Side-chain changes in a minibinder against a bacterial PIN domain protein

A tyrosine stands out from one helix of the target, a bacterial PIN domain-containing protein, with its ring lying between nonpolar side chains and a pair of charged ones. A 92-residue minibinder is modelled against this surface. Every structure and effect described here comes from computation, and none has been confirmed by experiment.

Target sequence: MAFLLDSNIIIYSYSSEYEYLRALIVDESCIVSEISRVEVLGYHKLKKEEEKYVKDVFKYAPIIVPDEDVFDRAIEIRKKYNLKLGDSLIAATASVHDLEIYTRNLGDFERVIGLKCFNPIH

Starting binder sequence: MSDVEKLLEQLKTADPEEWFNTMKRFILYLGLRHPFYVDEIFDDVQLALNLVVESDKLTDSDRVELLEMMYDLLPIFRDEVREKLEIFRKRQ

Modelled complex:
């Protein structure tokens, strides 16, 4: 089953502590979202070395551009489960595209009925 | 088995389309590690270059794409990569 990385998993993969997550980024089933590209690269305190790393990830990893179906579903999810905007968009992307979400934040995503979630952090 | 070994094993059984996509994942993996682990990946980058240049599973257009990716991501072997890139660009 294909999986969608939550934005924070991409960030963690930069650090030496979580470098084993880099194998997930290159897994044949791994997908990232343009939503995550905005969240990660738009962070005002992002260091230059970290910025280069995440730019390379988003340049070469398979990436989904959210469409109207994703935004419609995000509206439903946000209203029903009171998730933050970014989380609602990520959850909606996974829902529309039938993806499992890889996230450290199981608590928020598991509340969404029908959504498959996995925490890849040891 | 190391992540490099897993990617190399996938190449052994891959058809041409899978081979191309697996090589892209291998090159990306090496690029993501390069800033931290240059000495550890040196032989793996040389292997990747040899595979891209020598494989009978690639068109010359595929070779150009993979070599451009290597040039973008990997500072080591850039002179060799550029040399091969020029050769295959003329052929395609």
């Amino acid at each position: 089953m294909a999986f969608l990385l939550d934005s924070n998993i991409i960030i963690y993969s930069y650090s030496s502590e979580y470098e084993y997550l880099r194998a997930l980024i290159v897994d044949e089933s791994c997908i990232v979202s343009e939503i995550s590209r905005v969240e990660v690269l738009g962070y005002h305190k992002l260091k230059k070395e970290e910025e280069k790393y995440v730019k390379d990830v988003f340049k070469y990893a398979p990436i989904i551009v959210p469409d109207e179906d994703v935004f419609d579903r995000a509206i439903e999810i946000r209203k029903k489960y009171n998730l933050k905007l970014g989380d609602s968009l990520i959850a909606a992307t996974a829902s529309v595209h039938d993806l499992e979400i890889y996230t450290r934040n199981l608590g928020d995503f598991e509340r969404v009925i029908g959504l498959k979630c996995f925490n890849p952090i040891h | 088995m190391s992540d490099v070994e897993k990617l190399l094993e996938q190449l052994k059984t891959a058809d041409p389309e899978e081979w191309f996509n697996t090589m892209k994942r291998f090159i990306l993996y090496l690029g993501l590690r390069h800033p931290f682990y240059v000495d550890e990946i040196f032989d793996d980058v040389q292997l990747a270059l040899n595979l891209v240049v020598e494989s009978d599973k690639l068109t010359d257009s595929d070779r150009v794409e993979l070599l451009e990716m290597m040039y973008d991501l990997l500072p080591i072997f850039r002179d060799e990569v550029r040399e091969k890139l020029e050769i295959f660009r003329k052929r395609q």

That tyrosine is the target's Tyr60. At the start, the binder's fourth helix meets it with Met69, Asp72 and Leu73. The second helix lays Arg25, Leu28, Tyr29 and Leu32 across the patch around target Val26, and the following loop brings Phe36 and Tyr37 up to target Tyr14, Glu19 and Arg22. Each round makes one or more changes to the parent, meaning the best binder so far, and is compared with it.

In round 1, when Asp72→Phe is introduced, predicted binding weakens. The aspartate forms a salt bridge with target Lys59 and a hydrogen bond to Tyr60, whereas phenylalanine only rests against those residues. The polar interactions seem to be worth more than relief from the nearby negative charge of target Asp56.

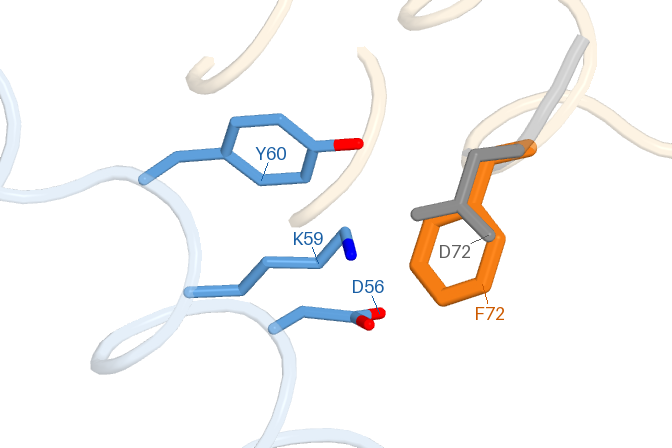
Asp72→Phe near target Asp56, Lys59 and Tyr60, with the old side chain in gray, the new one in orange and target residues in blue. In every panel, a dashed line is a polar contact in that particular model; only those that persist from model to model count as bonds in the text.

With Tyr37→Trp in round 2, the binder is predicted to hold the target less firmly. Both rings lie against target Glu19, but only the tyrosine hydrogen-bonds to it. A phenolic hydroxyl is a good donor for a carboxylate, and its loss probably accounts for the drop.

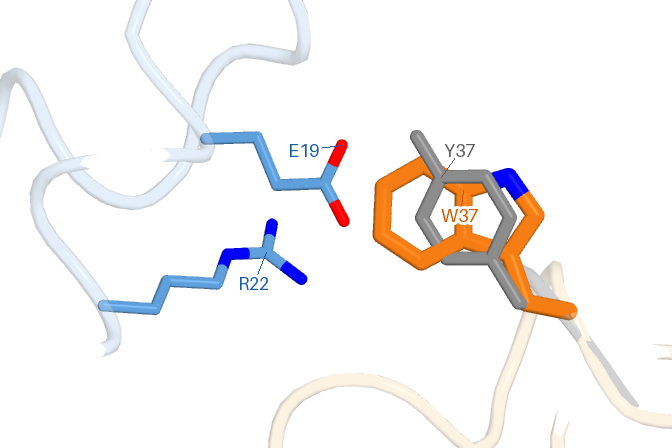
Tyr37→Trp beside target Glu19 and Arg22.

With Met69→Leu in place, the round 3 binder falls far below the parent in the prediction. Methionine lies against target Tyr60, while the leucine variant cannot be placed reliably on the target. Since both residues are nonpolar, the reach or flexibility of the unbranched methionine may be what matters.

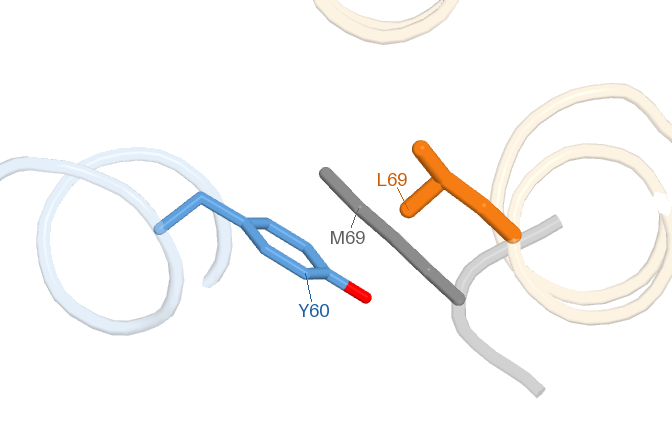
Met69→Leu next to target Tyr60.

Round 4 brings Leu28→Lys + Tyr37→His, and the modelled binder appears to underperform the parent badly. The parent's leucine sits between target Val26 and Tyr60, and its tyrosine bonds to target Glu19. The variant yields no trustworthy arrangement. A charge in the leucine's nonpolar seat is a plausible cause, but the two changes cannot be separated.

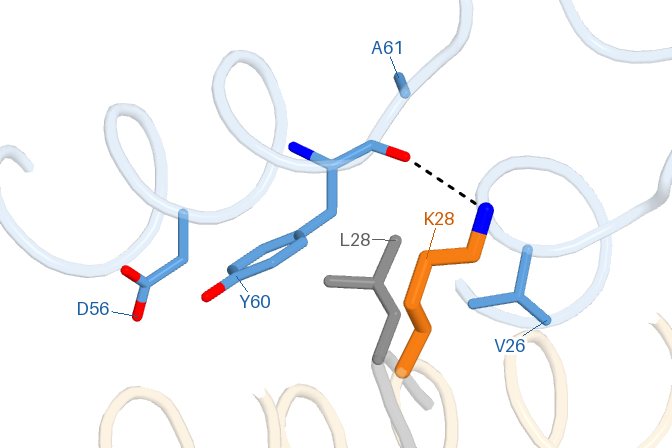
Leu28→Lys among target Val26, Asp56, Tyr60 and Ala61.

When Met69→Phe is introduced in round 5, computed binding is greatly weakened. Once more there is no dependable model of the complex, so the ring's contacts are unknown. A rigid aromatic group may be unable to settle against target Tyr60 as methionine does.

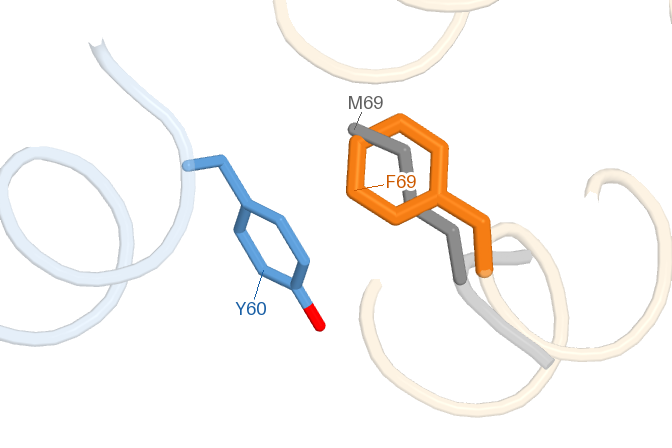
Met69→Phe next to target Tyr60.

With Leu32→Phe in round 6, the binder is expected to grip the target less firmly. Leucine nestles among target Ile25, Tyr53 and Val57, and its backbone hydrogen-bonds to target Arg22. Phenylalanine keeps all of this and also reaches target Val26 and Asp56. Binder Phe36 and Asp72 gain contacts too, but binder Arg25 and Tyr29 lose their packing against Val26, and Tyr29 leaves Arg22. The larger ring may lever part of the second helix away. The starting design is still the parent.

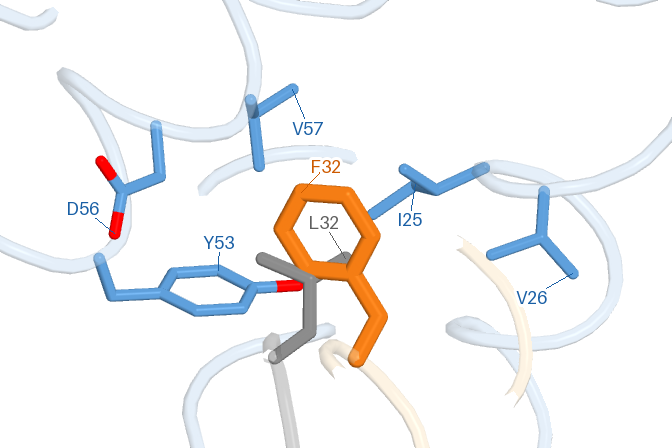
Leu32→Phe among target Ile25, Val26, Tyr53, Asp56 and Val57.

With Phe36→Lys in place, the round 7 binder is predicted to outperform the parent. The phenylalanine leans on target Tyr14 and Arg22, whereas the lysine has no lasting partner, and binder Tyr37 loses its hydrogen bond to target Glu19. These contacts do not explain the gain, though a flexible polar residue may suit this loop better. Lys36 is carried forward.

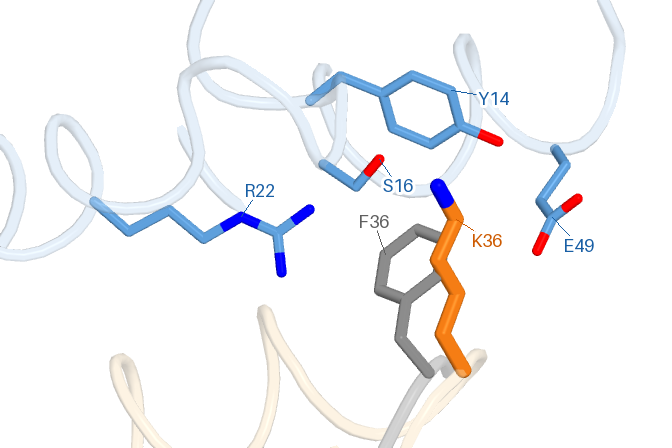
Phe36→Lys near target Tyr14, Ser16, Arg22 and Glu49.

Round 8 brings Leu28→Tyr, and the binder appears in the model to fall far short of the parent. Tyrosine still touches target Val26 and Tyr60, adds Ala61 and hydrogen-bonds to the backbone of Val57. Neighbouring binder residues also pick up contacts, but Arg25 loses both its packing and its hydrogen bond at target Val26, and Tyr29 parts from target Arg22. As in round 6, extra bulk seems to unseat the helix.

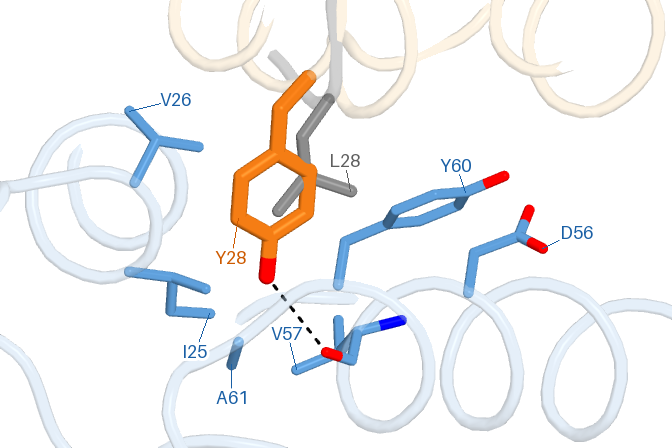
Leu28→Tyr among target Val26, Val57, Tyr60 and Ala61.

When Leu28→Ile is introduced in round 9, predicted binding drops sharply. Isoleucine meets target Val26 and Tyr60 just as leucine does, and the only visible loss is the hydrogen bond from binder Arg25 to the Val26 backbone. The two side chains are isomers, which suggests that shape matters here and that branching close to the backbone fits poorly.

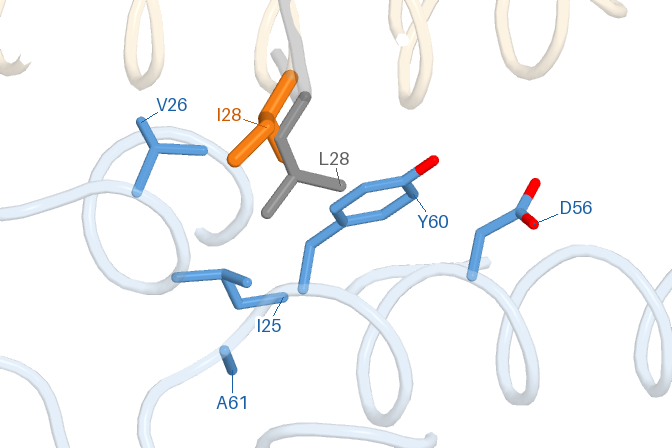
Leu28→Ile near target Ile25, Val26, Asp56, Tyr60 and Ala61.

With Arg25→Leu + Lys36→Ser in round 10, the binder is computed to hold the target much less firmly. Leucine stays against target Val26 and Glu28 but cannot reproduce the arginine's hydrogen bond to the Val26 backbone or its salt bridge with Glu28. Binder Tyr29 also comes off target Arg22. Serine, like the lysine it replaces, has no regular contact. The lost arginine is the likelier cause, although neither change is tested alone.

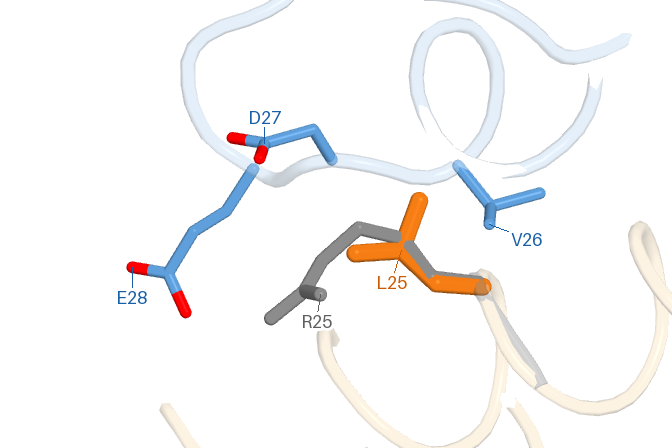
Arg25→Leu beside target Val26, Asp27 and Glu28.

With Lys36→Phe + Ile76→Tyr in place, the round 11 binder trails the parent by a wide predicted margin. Phenylalanine returns to target Tyr14 and Arg22, and binder Tyr37 regains its hydrogen bond to target Glu19. Neither residue at binder position 76 engages the target consistently. The direction agrees with round 7, but the contacts do not account for the loss, and the new tyrosine may share in it.

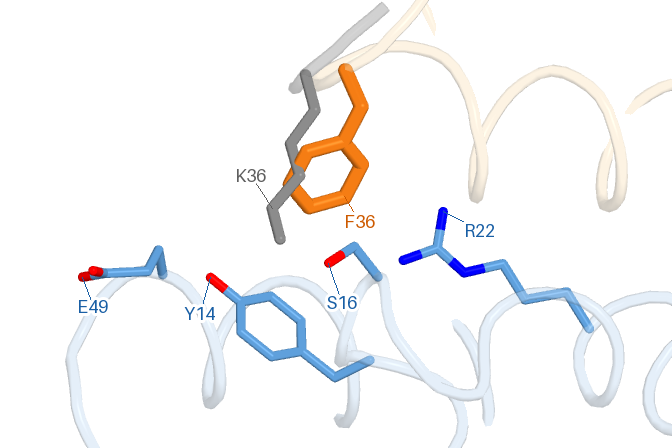
Lys36→Phe near target Tyr14, Ser16, Arg22 and Glu49.

Round 12 brings Leu73→Val, and the modelled binder appears to outbind the parent. Valine keeps the leucine's contacts with target Asp56 and Tyr60. Elsewhere, binder Asp3 settles against target Ala23, Leu28 reaches target Asp56, and Tyr37 recovers its hydrogen bond to target Glu19. The shorter side chain may let the whole binder sit more snugly. Val73 joins Lys36 in the parent.

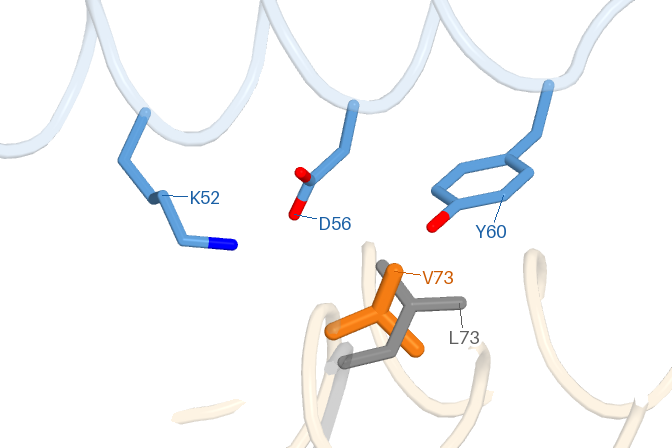
Leu73→Val beside target Lys52, Asp56 and Tyr60.

When Arg25→Tyr + Leu32→Phe is introduced in round 13, binding is predicted to be far weaker. No reliable placement emerges for the variant. Phenylalanine at this position was unfavourable by itself in round 6, and giving up the arginine's polar links to target Val26 and Glu28 probably adds to the cost.

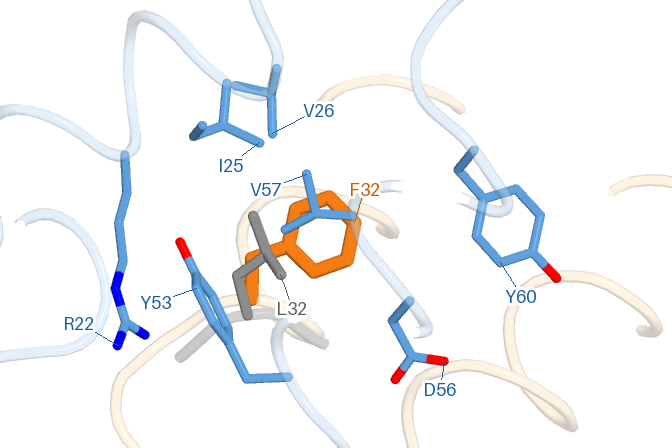
Leu32→Phe among target Arg22, Ile25, Val26, Tyr53 and Val57.

With Asp3→Val + Arg33→Gln in round 14, the binder is expected to hold the target more firmly. Valine touches target Ala23 as the aspartate did, and is a more natural partner for a methyl group. The arginine only grazes target Glu19 and Arg22, and the glutamine just brushes Arg22. Either a better nonpolar match or less positive charge near Arg22 could be responsible. Both changes are kept.

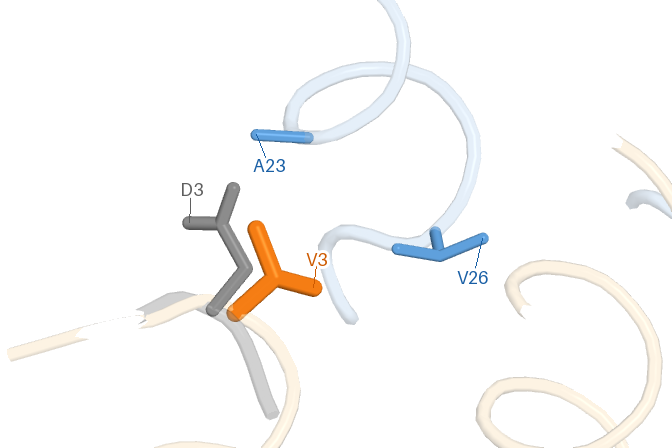
Asp3→Val near target Ala23 and Val26.

With Leu28→Ile + His34→Arg in place, the round 15 binder underperforms the parent in the calculation. Isoleucine retains target Val26 and Tyr60 but loses Asp56. The parent's His34 lies against target Tyr14 and hydrogen-bonds to its backbone and to target Arg22. Arginine still touches and bonds to Tyr14, but the link to Arg22 is gone, as is the one from the binder's Leu32 backbone. Round 9 makes the isoleucine a likely contributor, while the arginine's share is unknown.

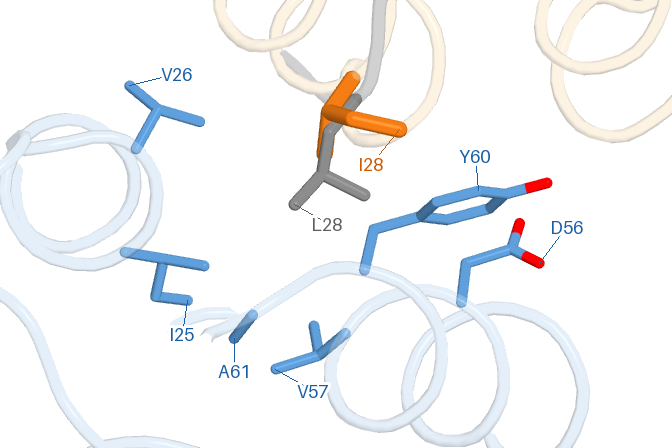
Leu28→Ile among target Val26, Asp56, Val57 and Tyr60.

Round 16 brings Leu32→Ala, and the binder appears much weaker than the parent in the prediction. The backbone hydrogen bond to target Arg22 survives, as does contact with Tyr53, but a methyl group cannot reach target Ile25 or Val57. This nonpolar hollow is probably left underfilled.

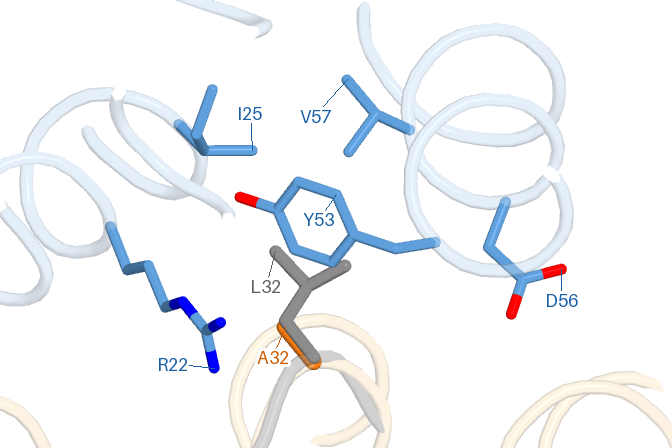
Leu32→Ala facing target Arg22, Ile25, Tyr53, Asp56 and Val57.

When Leu32→Glu is introduced in round 17, computed binding falls steeply. The model finds no convincing way to seat the variant. In the leucine's place, a carboxylate would lie against target Ile25 and Val57 and near the like charge of Asp56, where shedding its water would presumably be costly.

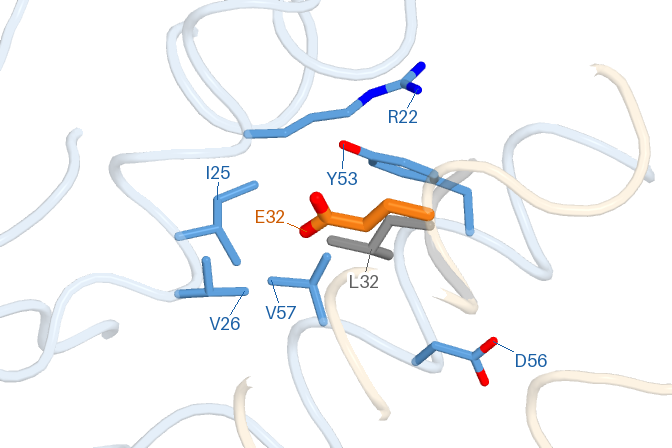
Leu32→Glu, laid onto the earlier design's pose, among target Ile25, Tyr53, Asp56 and Val57.

With His34→Ile + Met69→Trp in round 18, the binder is predicted to hold the target less firmly. Isoleucine gives up the histidine's contacts with target Tyr14 and Arg22, while tryptophan covers target Lys59 as well as Tyr60. The surroundings rearrange. Binder Lys24 and Arg25 now touch Tyr60, and Lys36 forms a salt bridge with target Glu19. However, binder Asp72 loses its hydrogen bond to Tyr60, Val73 leaves that ring, and Leu32 leaves target Ile25. Either change could be at fault. The complex can still be modelled with tryptophan, so size alone is unlikely to explain round 5.

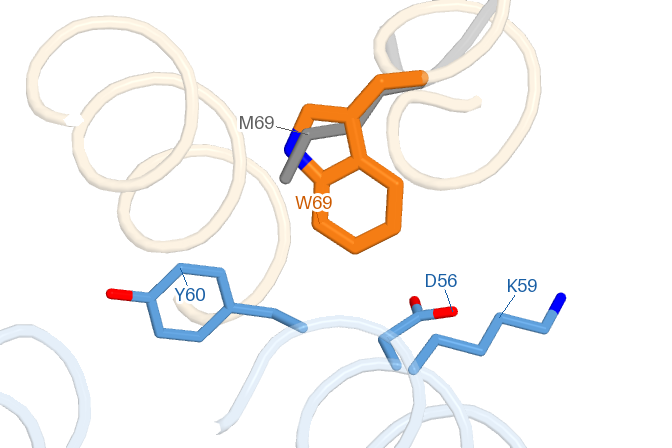
Met69→Trp beside target Asp56, Lys59 and Tyr60.

With His34→Gln in place, the round 19 binder roughly matches the parent in predicted binding. Glutamine only skims target Tyr14 and Arg22, so the histidine's hydrogen bonds to them seem to add little overall. The parent keeps His34.

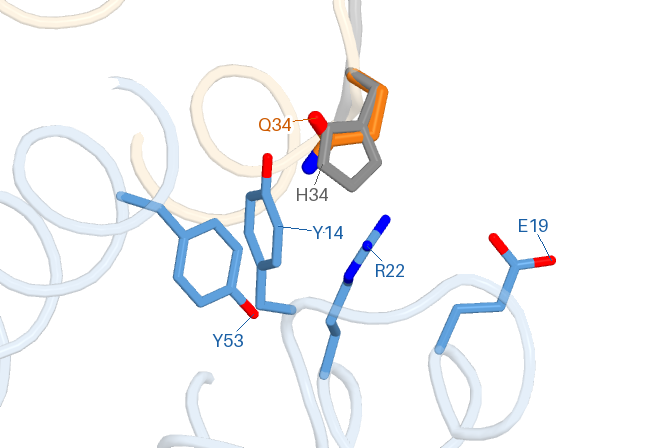
His34→Gln near target Tyr14, Glu19, Arg22 and Tyr53.

The best design overall carries Asp3→Val + Arg33→Gln + Phe36→Lys + Leu73→Val. It is predicted to bind far better than the starting design, and its interface is modelled with confidence.

Best binder sequence: MSVVEKLLEQLKTADPEEWFNTMKRFILYLGLQHPKYVDEIFDDVQLALNLVVESDKLTDSDRVELLEMMYDVLPIFRDEVREKLEIFRKRQ

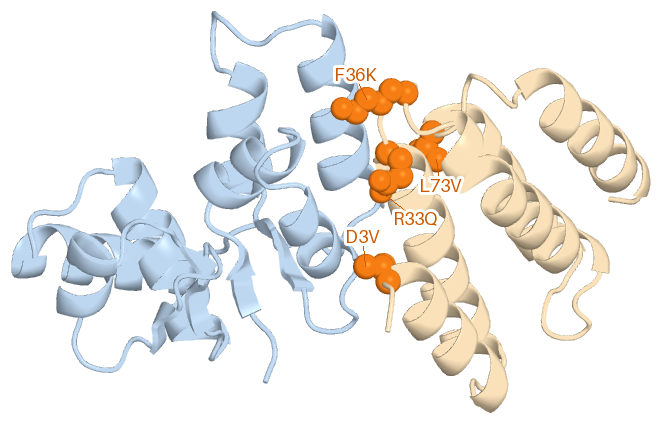
The whole complex, with the target in pale blue, the binder in pale orange and the side chains that differ from the start as orange spheres.

Against this target, the predictions favour a closely fitted nonpolar core, with binder Leu28 between target Val26 and Tyr60 and binder Leu32 among target Ile25, Tyr53 and Val57. Around Tyr60 they favour a flexible methionine at binder position 69 and a compact valine at 73. At the rim they prefer matched polar groups: Arg25 for the target's Val26 backbone and Glu28, Asp72 for target Lys59 and Tyr60, and Tyr37 for target Glu19.

The binder's periphery allows more freedom. Position 34 accepts histidine or glutamine, and valine at 3 and glutamine at 33 are favoured as a pair. Position 36 does better with lysine than with phenylalanine, and in the best design that lysine hydrogen-bonds to target Ser16. The predictions argue against aromatic or charged residues in place of either core leucine, against isoleucine at 28 or alanine at 32, and against trading the rim's polar partners at 25, 37 and 72 for packing alone. A larger side chain that touches more of the target can still lower predicted binding, apparently by displacing its neighbours.